# Shaping a minibinder against a Flavobacterium DUF3592 protein

Our target is a DUF3592 domain-containing protein from an unclassified Flavobacterium. The site runs along a long, largely hydrophobic helix and reaches across to a glycine-rich loop and neighbouring strands.

Here is the target: MINKLILKEAQILNFLYLMFILGSLYAVYRGTHRQDYLKQNCEFTIGRAFEYTGTGGNNGFVAYKYFVNGSIYKGDVRRNFEKASPLGKYYVLKYSKIKPEISEIYLNEEVTDSGKIVKAGFKYQKE

And here is our starting minibinder, 63 residues long: SPFPGVSEEEYREFVQRFGELFDEASYVLRKEGGLSALATALDRIPQMMALLRELFRKRRAAQ

Predicted starting complex, target first:
């Protein structure tokens, strides 16, 4: 009984380790081209930070959303615990015109111009 | 907790720690790629496996 449990646990651990390694190798391959998408065929718009996220419960990331051609897209960025909350605020965002789901938000570039915010697809509300 | 021999608080701490490691690795893999992602994976994945191994050890000790 205990020997079967130990063997089953080892099989689970080995499988998970293999999956993490294979996933990491795939991600290294994919990620080498991410910056090319943002450099070559990019466009600027405005993103809104709306939620802290994270699987571990410390909520170490900031989720943001933006619009491209009427479609909503989401992304995330590392949270800076030393700065004021970005939630509910609007920021300059860069996205790939080829793959609009690839984006980069600039939390140091806040946008407060309501005309620009509405033009980017948001219903601007102050509250 | 869903694991015999592991208190609710111990399980919650495991989820938090495991999730933090996963989130960091996942973020770097998705956003940076290259050698930075590889370095992060080589650092974070063994720590995640160690947490799982310890959780299984506690379950076995309760059997």
């Amino acid at each position: 009984m205990i020997n079967k449990l130990i063997l089953k646990e080892a099989q689970i651990l080995n499988f998970l380790y293999l999956m993490f390694i294979l996933g990491s190798l795939y991600a290294v391959y994919r990620g080498t081209h991410r910056q090319d998408y943002l450099k070559q065929n990019c466009e600027f718009t405005i993103g809104r930070a709306f939620e802290y996220t994270g699987t571990g419960g410390n909520n170490g990331f900031v989720a943001y959303k933006y619009f491209v051609n009427g479609s909503i897209y989401k992304g995330d960025v590392r949270r800076n615990f030393e700065k004021a909350s970005p939630l509910g605020k609007y920021y300059v965002l860069k996205y790939s015109k080829i793959k609009p789901e690839i984006s980069e938000i600039y939390l140091n570039e806040e946008v407060t111009d309501s005309g620009k915010i509405v033009k980017a697809g948001f219903k601007y509300q102050k509250e | 907790s869903p694991f015999p021999g592991v208190s609710e608080e111990e399980y919650r701490e495991f989820v938090q720690r495991f999730g933090e490691l996963f989130d960091e690795a996942s973020y770097v893999l998705r956003k940076e790629g290259g050698l930075s992602a590889l370095a992060t994976a080589l650092d974070r994945i063994p720590q995640m496996m160690a947490l799982l191994r310890e959780l299984f050890r506690k379950r076995r000790a309760a059997q």

None of these binders has been made or assayed, so every structure and binding effect is a prediction. We compare each mutant with the baseline, meaning the best design so far.

## The polar patch and the hydrophobic helix

Let's begin with R30N+K31E+A37L, which ranks worse than the baseline. Binder R30 and K31, on helix 1, originally form salt bridges with target D76, while A37 on helix 2 grazes target V28. The mutant cannot be placed reliably on the target. A glutamate near that aspartate may be repelled, but we cannot separate the three substitutions.

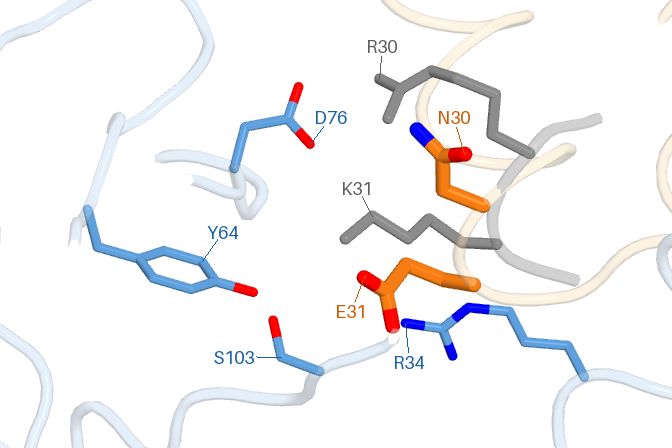
K31E and R30N are overlaid on the earlier pose near target R34 and D76, with old side chains gray, new ones orange and target residues blue. These views use one predicted model apiece and draw its polar contacts as dashes; the discussion ignores those that don't recur across predictions.

With F22I+I45R+F56R, predicted affinity is lower. In the baseline, binder F22 rests on target F20, I45 on target Y17 and F20, and F56 on target E9, I12 and L13. No dependable binding arrangement emerges, plausibly because arginines are costly to bury against a mostly greasy surface.

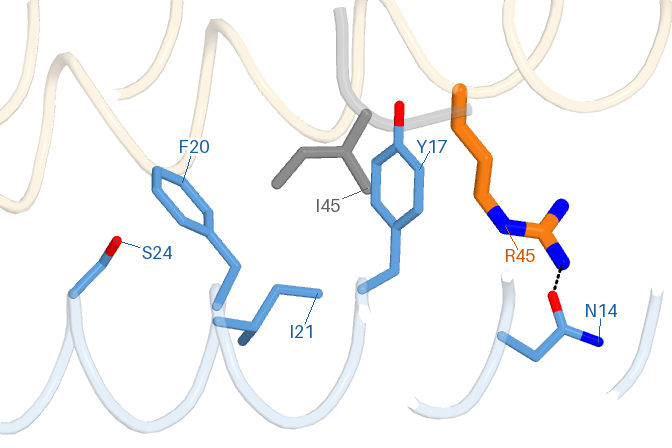
I45R is shown with target Y17, F20 and I21.

R44L+M49F+R59I ranks about the same. Binder F49 keeps methionine's contacts with target L13, Y17 and F20 and adds L16, while position 44 makes no lasting contact either way. I59 gives up the salt bridge to target E9. Elsewhere, binder E32 gains one to target R78, and F22 leaves target F20. Gains and losses may cancel, and we keep the baseline.

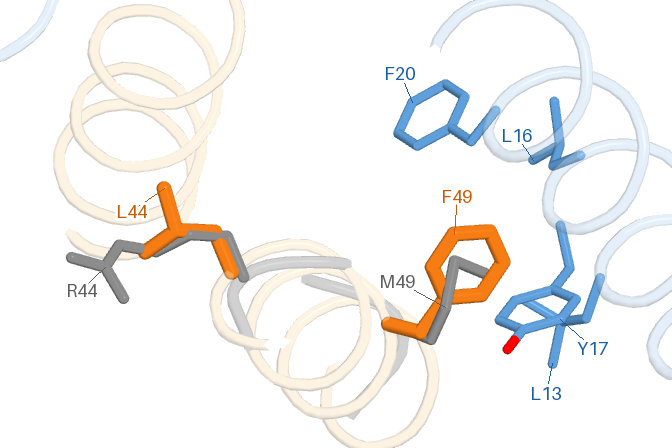
M49F and R44L appear with target L13, L16, Y17 and F20.

E20A+R30N+G34L is predicted to be severely damaging. It removes the side chains that hydrogen-bond to target N58 and pair with target D76, and replaces a loop glycine that skims target V28 and T32. Without a trustworthy model of the complex, we cannot say which change matters most.

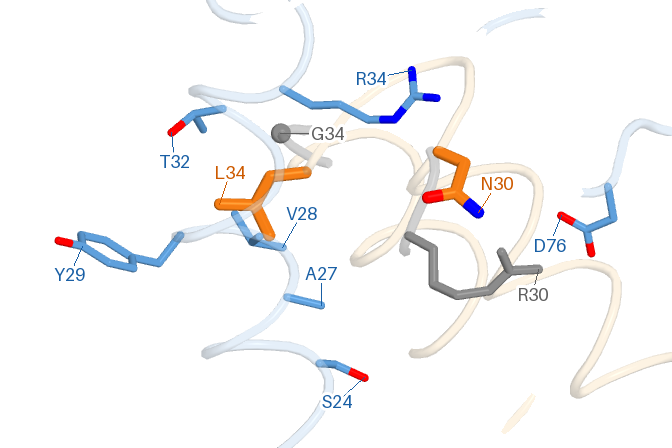
R30N and G34L are overlaid on the earlier pose near target V28, T32 and D76.

L52V, on helix 2, is predicted to be tolerated, with no real gain. Valine still lies against target L13, and both it and binder M49 now reach target L16. A smaller hydrophobic residue seems sufficient here, but it is not carried forward.

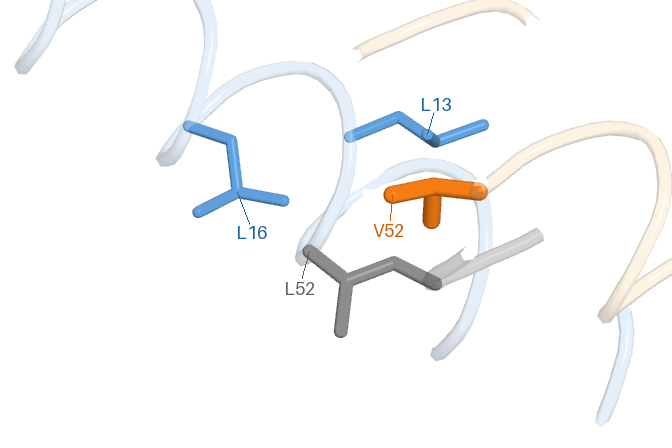
L52V is shown beside target L13 and L16.

## The target's loop and strands

E20Q+D23N leaves predicted affinity essentially unchanged. Binder Q20 loses glutamate's hydrogen bond to target N58, although binder Q16 gains a backbone hydrogen bond there. N23 keeps aspartate's packing and its bonds to target T55, losing the one to G56. Neither negative charge appears essential, and the baseline stays.

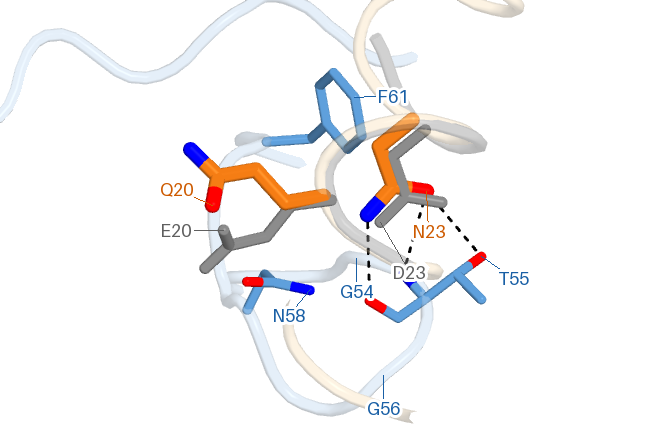
D23N and E20Q appear with target T55, G56, N58 and F61.

For E24I+L52K, the modelled interface deteriorates. Isoleucine cannot reproduce the salt bridge from binder E24 to target R78, and lysine puts a charge where leucine met target L13. Either could be responsible, and the mutant's placement is too uncertain to give us new contacts.

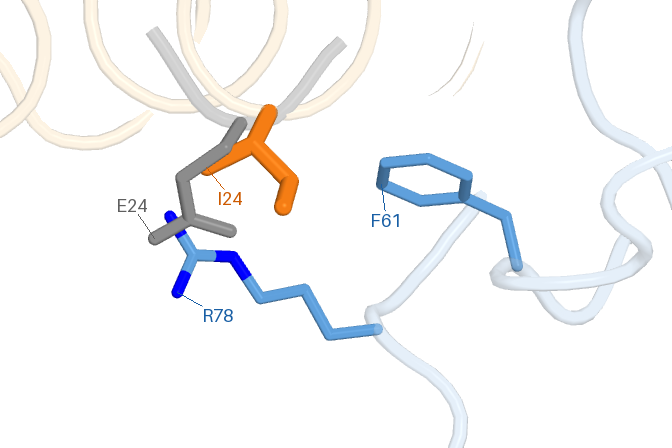
E24I is shown with target F61 and R78.

Now take R30E, which ranks level with the baseline and is not kept. The salt bridge to target D76 disappears, and the glutamate only brushes target G31 and R34. Binder K31 gains contacts with target R34 and Q35, perhaps compensating. So losing this bridge is unlikely, by itself, to explain the two mutants containing R30N.

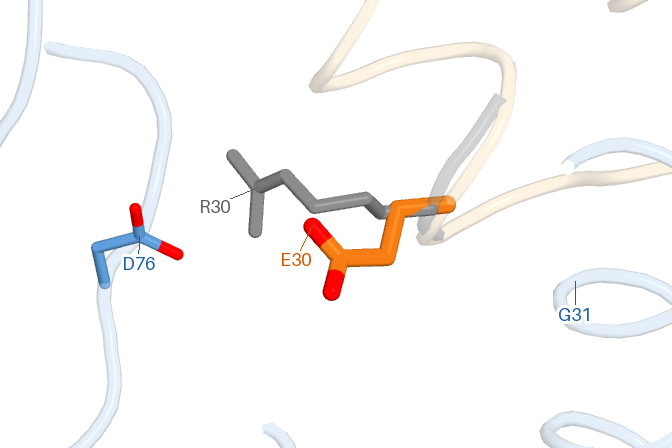
R30E appears with target G31 and D76.

E24D+L52T is predicted to bind about as well as the baseline, which we retain. The shorter D24 still pairs with target R78 and adds a backbone hydrogen bond, while T52 still touches target L13. Unlike E24I+L52K, this pair preserves the acid and leaves position 52 uncharged, which may explain the difference.

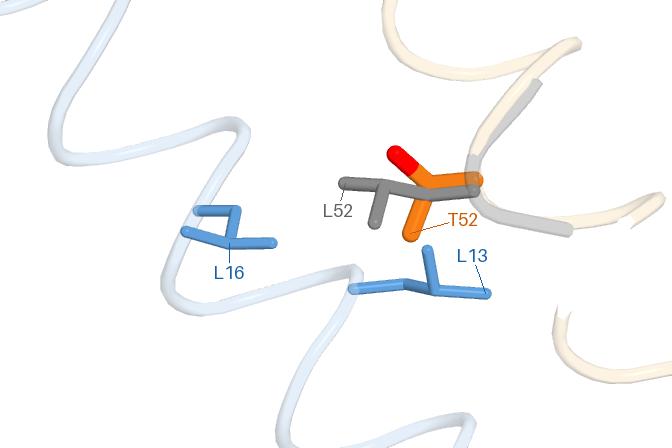
L52T is shown beside target L13 and L16.

D23T+Y27F ranks better and becomes our baseline. Binder T23 keeps contact with target F61 but loses aspartate's hydrogen bonds to the target loop. F27 covers the same target residues as tyrosine: F61, D76, V77 and R78. Binder K31 also gains backbone hydrogen bonds with target R34 and Q35. Dropping the tyrosine hydroxyl might make the ring easier to bury, but the contacts do not settle which substitution helps.

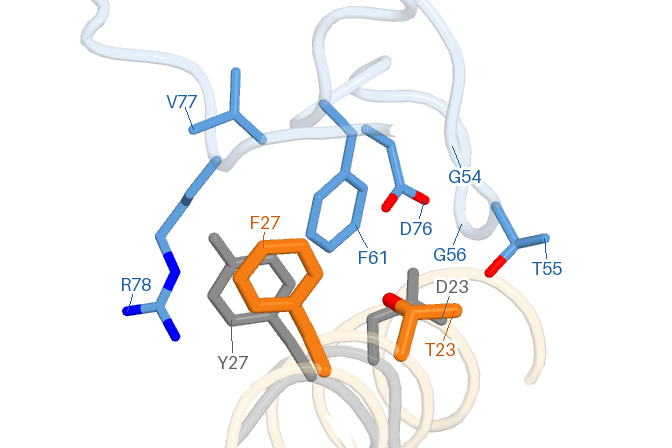
Y27F and D23T appear with target T55, F61, D76, V77 and R78.

## Around the turn between the binder's helices

On this baseline, G19H+K31N is predicted to bind worse, and we set it aside. Binder G19 grazes target T55, whereas histidine finds no stable partner. N31 loses lysine's salt bridge to target D76 and its backbone hydrogen bonds, leaving only glancing contacts. That loss is a plausible cause, although it is not isolated.

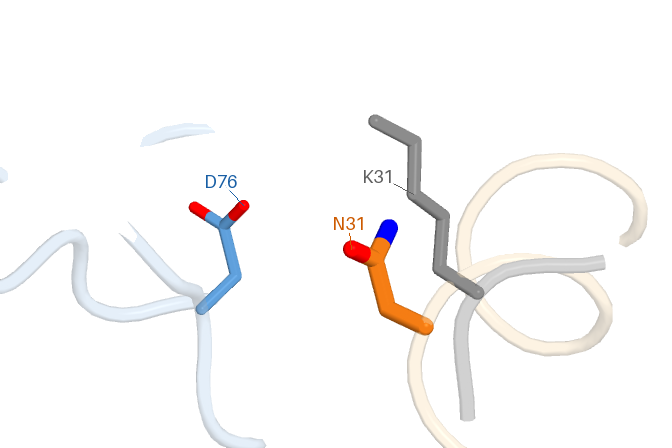
K31N is shown near target D76, with the old binder overlaid on the new pose.

G34L alone ranks far worse. In the baseline, this loop glycine makes a backbone hydrogen bond with target T32; with leucine, no convincing complex is found. The turn probably needs glycine's small size or its unusual backbone angles, so glycine stays. This substitution could also account for the large drop with E20A+R30N+G34L.

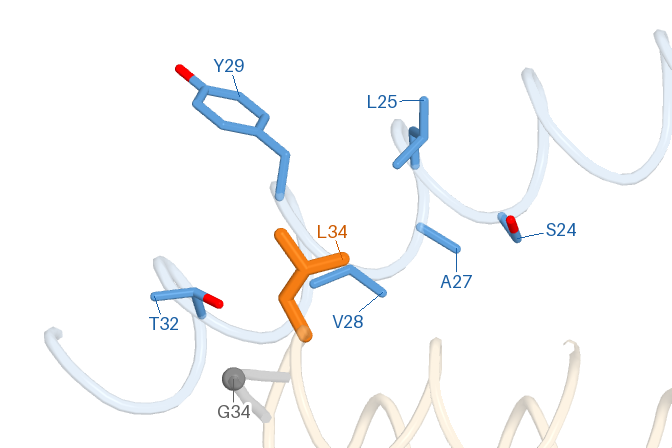
G34L is overlaid on the earlier pose near target V28, Y29 and T32.

## Both binder helices along the target

Predicted affinity is higher for T23D+P46D+R53Q, and we carry all three forward. The restored D23 regains hydrogen bonds to target T55. On helix 2, D46 hydrogen-bonds to target Y17, where proline had no lasting contact, and Q53 lies on target L13 as arginine did. The added hydrogen bonds may explain the gain, but we cannot divide the credit or conclude that aspartate beats threonine at position 23.

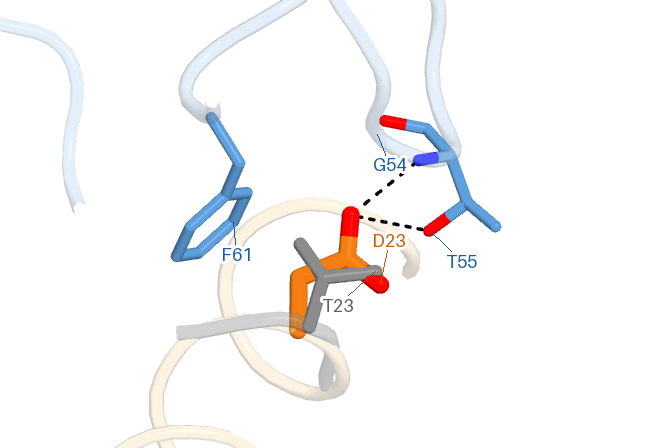
T23D appears with target G54, T55 and F61.

With L29A, the modelled interface improves, and alanine joins the baseline. Leucine touches target S24 and A27, whereas alanine sits against target A27 and V28. Binder G34 recovers its hydrogen bond to target T32, and K31 its packing against target R34. The smaller side chain probably lets this end of helix 1 settle more snugly.

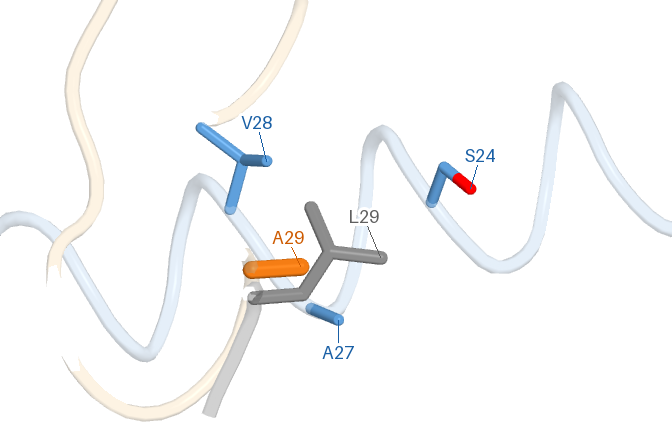
L29A is shown with target S24, A27 and V28.

S26F+L42I makes no clear difference to the ranking and is not adopted. Binder S26 has no regular partner, while phenylalanine reaches target F20, G23 and S24; position 42 remains peripheral. Meanwhile, binder E24 loses its salt bridge to target R78, and F27 its contact with target D76. New packing on the helix may come at the expense of the strands.

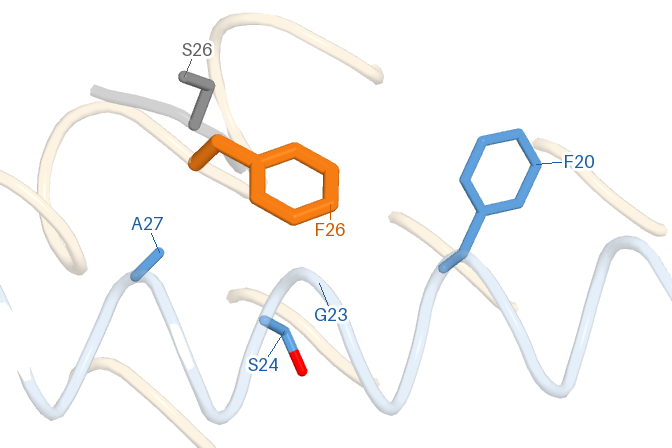
S26F appears with target F20, G23 and S24.

F22H+K31L+I45V is predicted to bind far worse. Histidine only skims target F20, where binder F22 packed. L31 stays against target R34 but loses all of lysine's interactions with target D76. V45 retains isoleucine's contacts with target Y17 and F20, so positions 22 and 31 are the likelier causes.

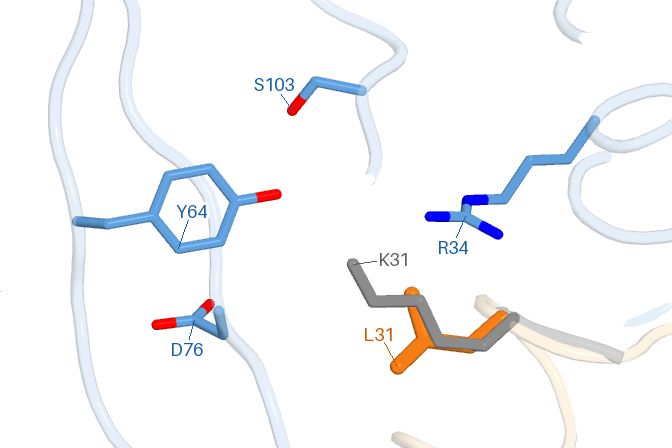
K31L is shown with target R34, Y64 and D76.

## The whole interface

The best design carries Y27F+L29A+P46D+R53Q. It ranks far better than the start, and its interface is predicted with confidence.

Here is its sequence: SPFPGVSEEEYREFVQRFGELFDEASFVARKEGGLSALATALDRIDQMMALLQELFRKRRAAQ

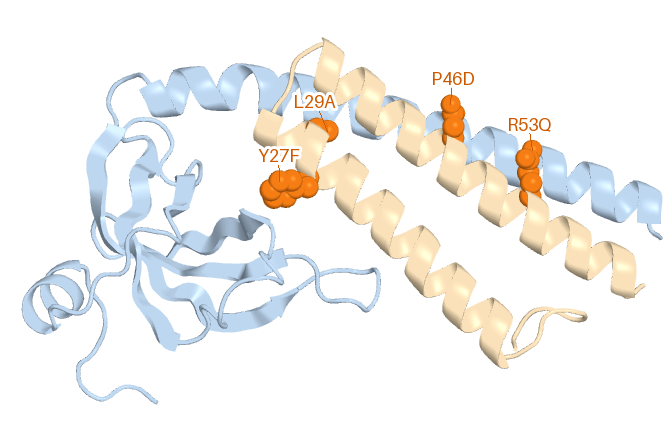
The final complex has the target in pale blue and the binder in pale orange, with side chains that differ from the start as orange spheres.

So what does this target want? Along its helix, the predictions favor hydrophobic cover: binder F18, F22, I45, M48 and M49 around target F20, and L52 and F56 against target L13. Position 52 also accepts valine or threonine. Polar partners border this patch, with binder D46 bonding to target Y17, and R59 and R60 pairing with target E9.

At the target's loop and strands, they favor an aromatic ring at binder position 27, a compact polar residue at 23, an acid at 24 facing target R78, and lysine at 31 facing target D76. Every mutant replacing that lysine ranks worse, though always with other substitutions alongside, while the salt bridge from binder R30 appears dispensable.

The clearest single-substitution evidence favors small residues around the binder's turn: alanine at 29 and glycine at 34. The predictions argue against bulk there and, more tentatively, against positive charges at binder positions 45, 52 and 56, which face the target's hydrophobic helix.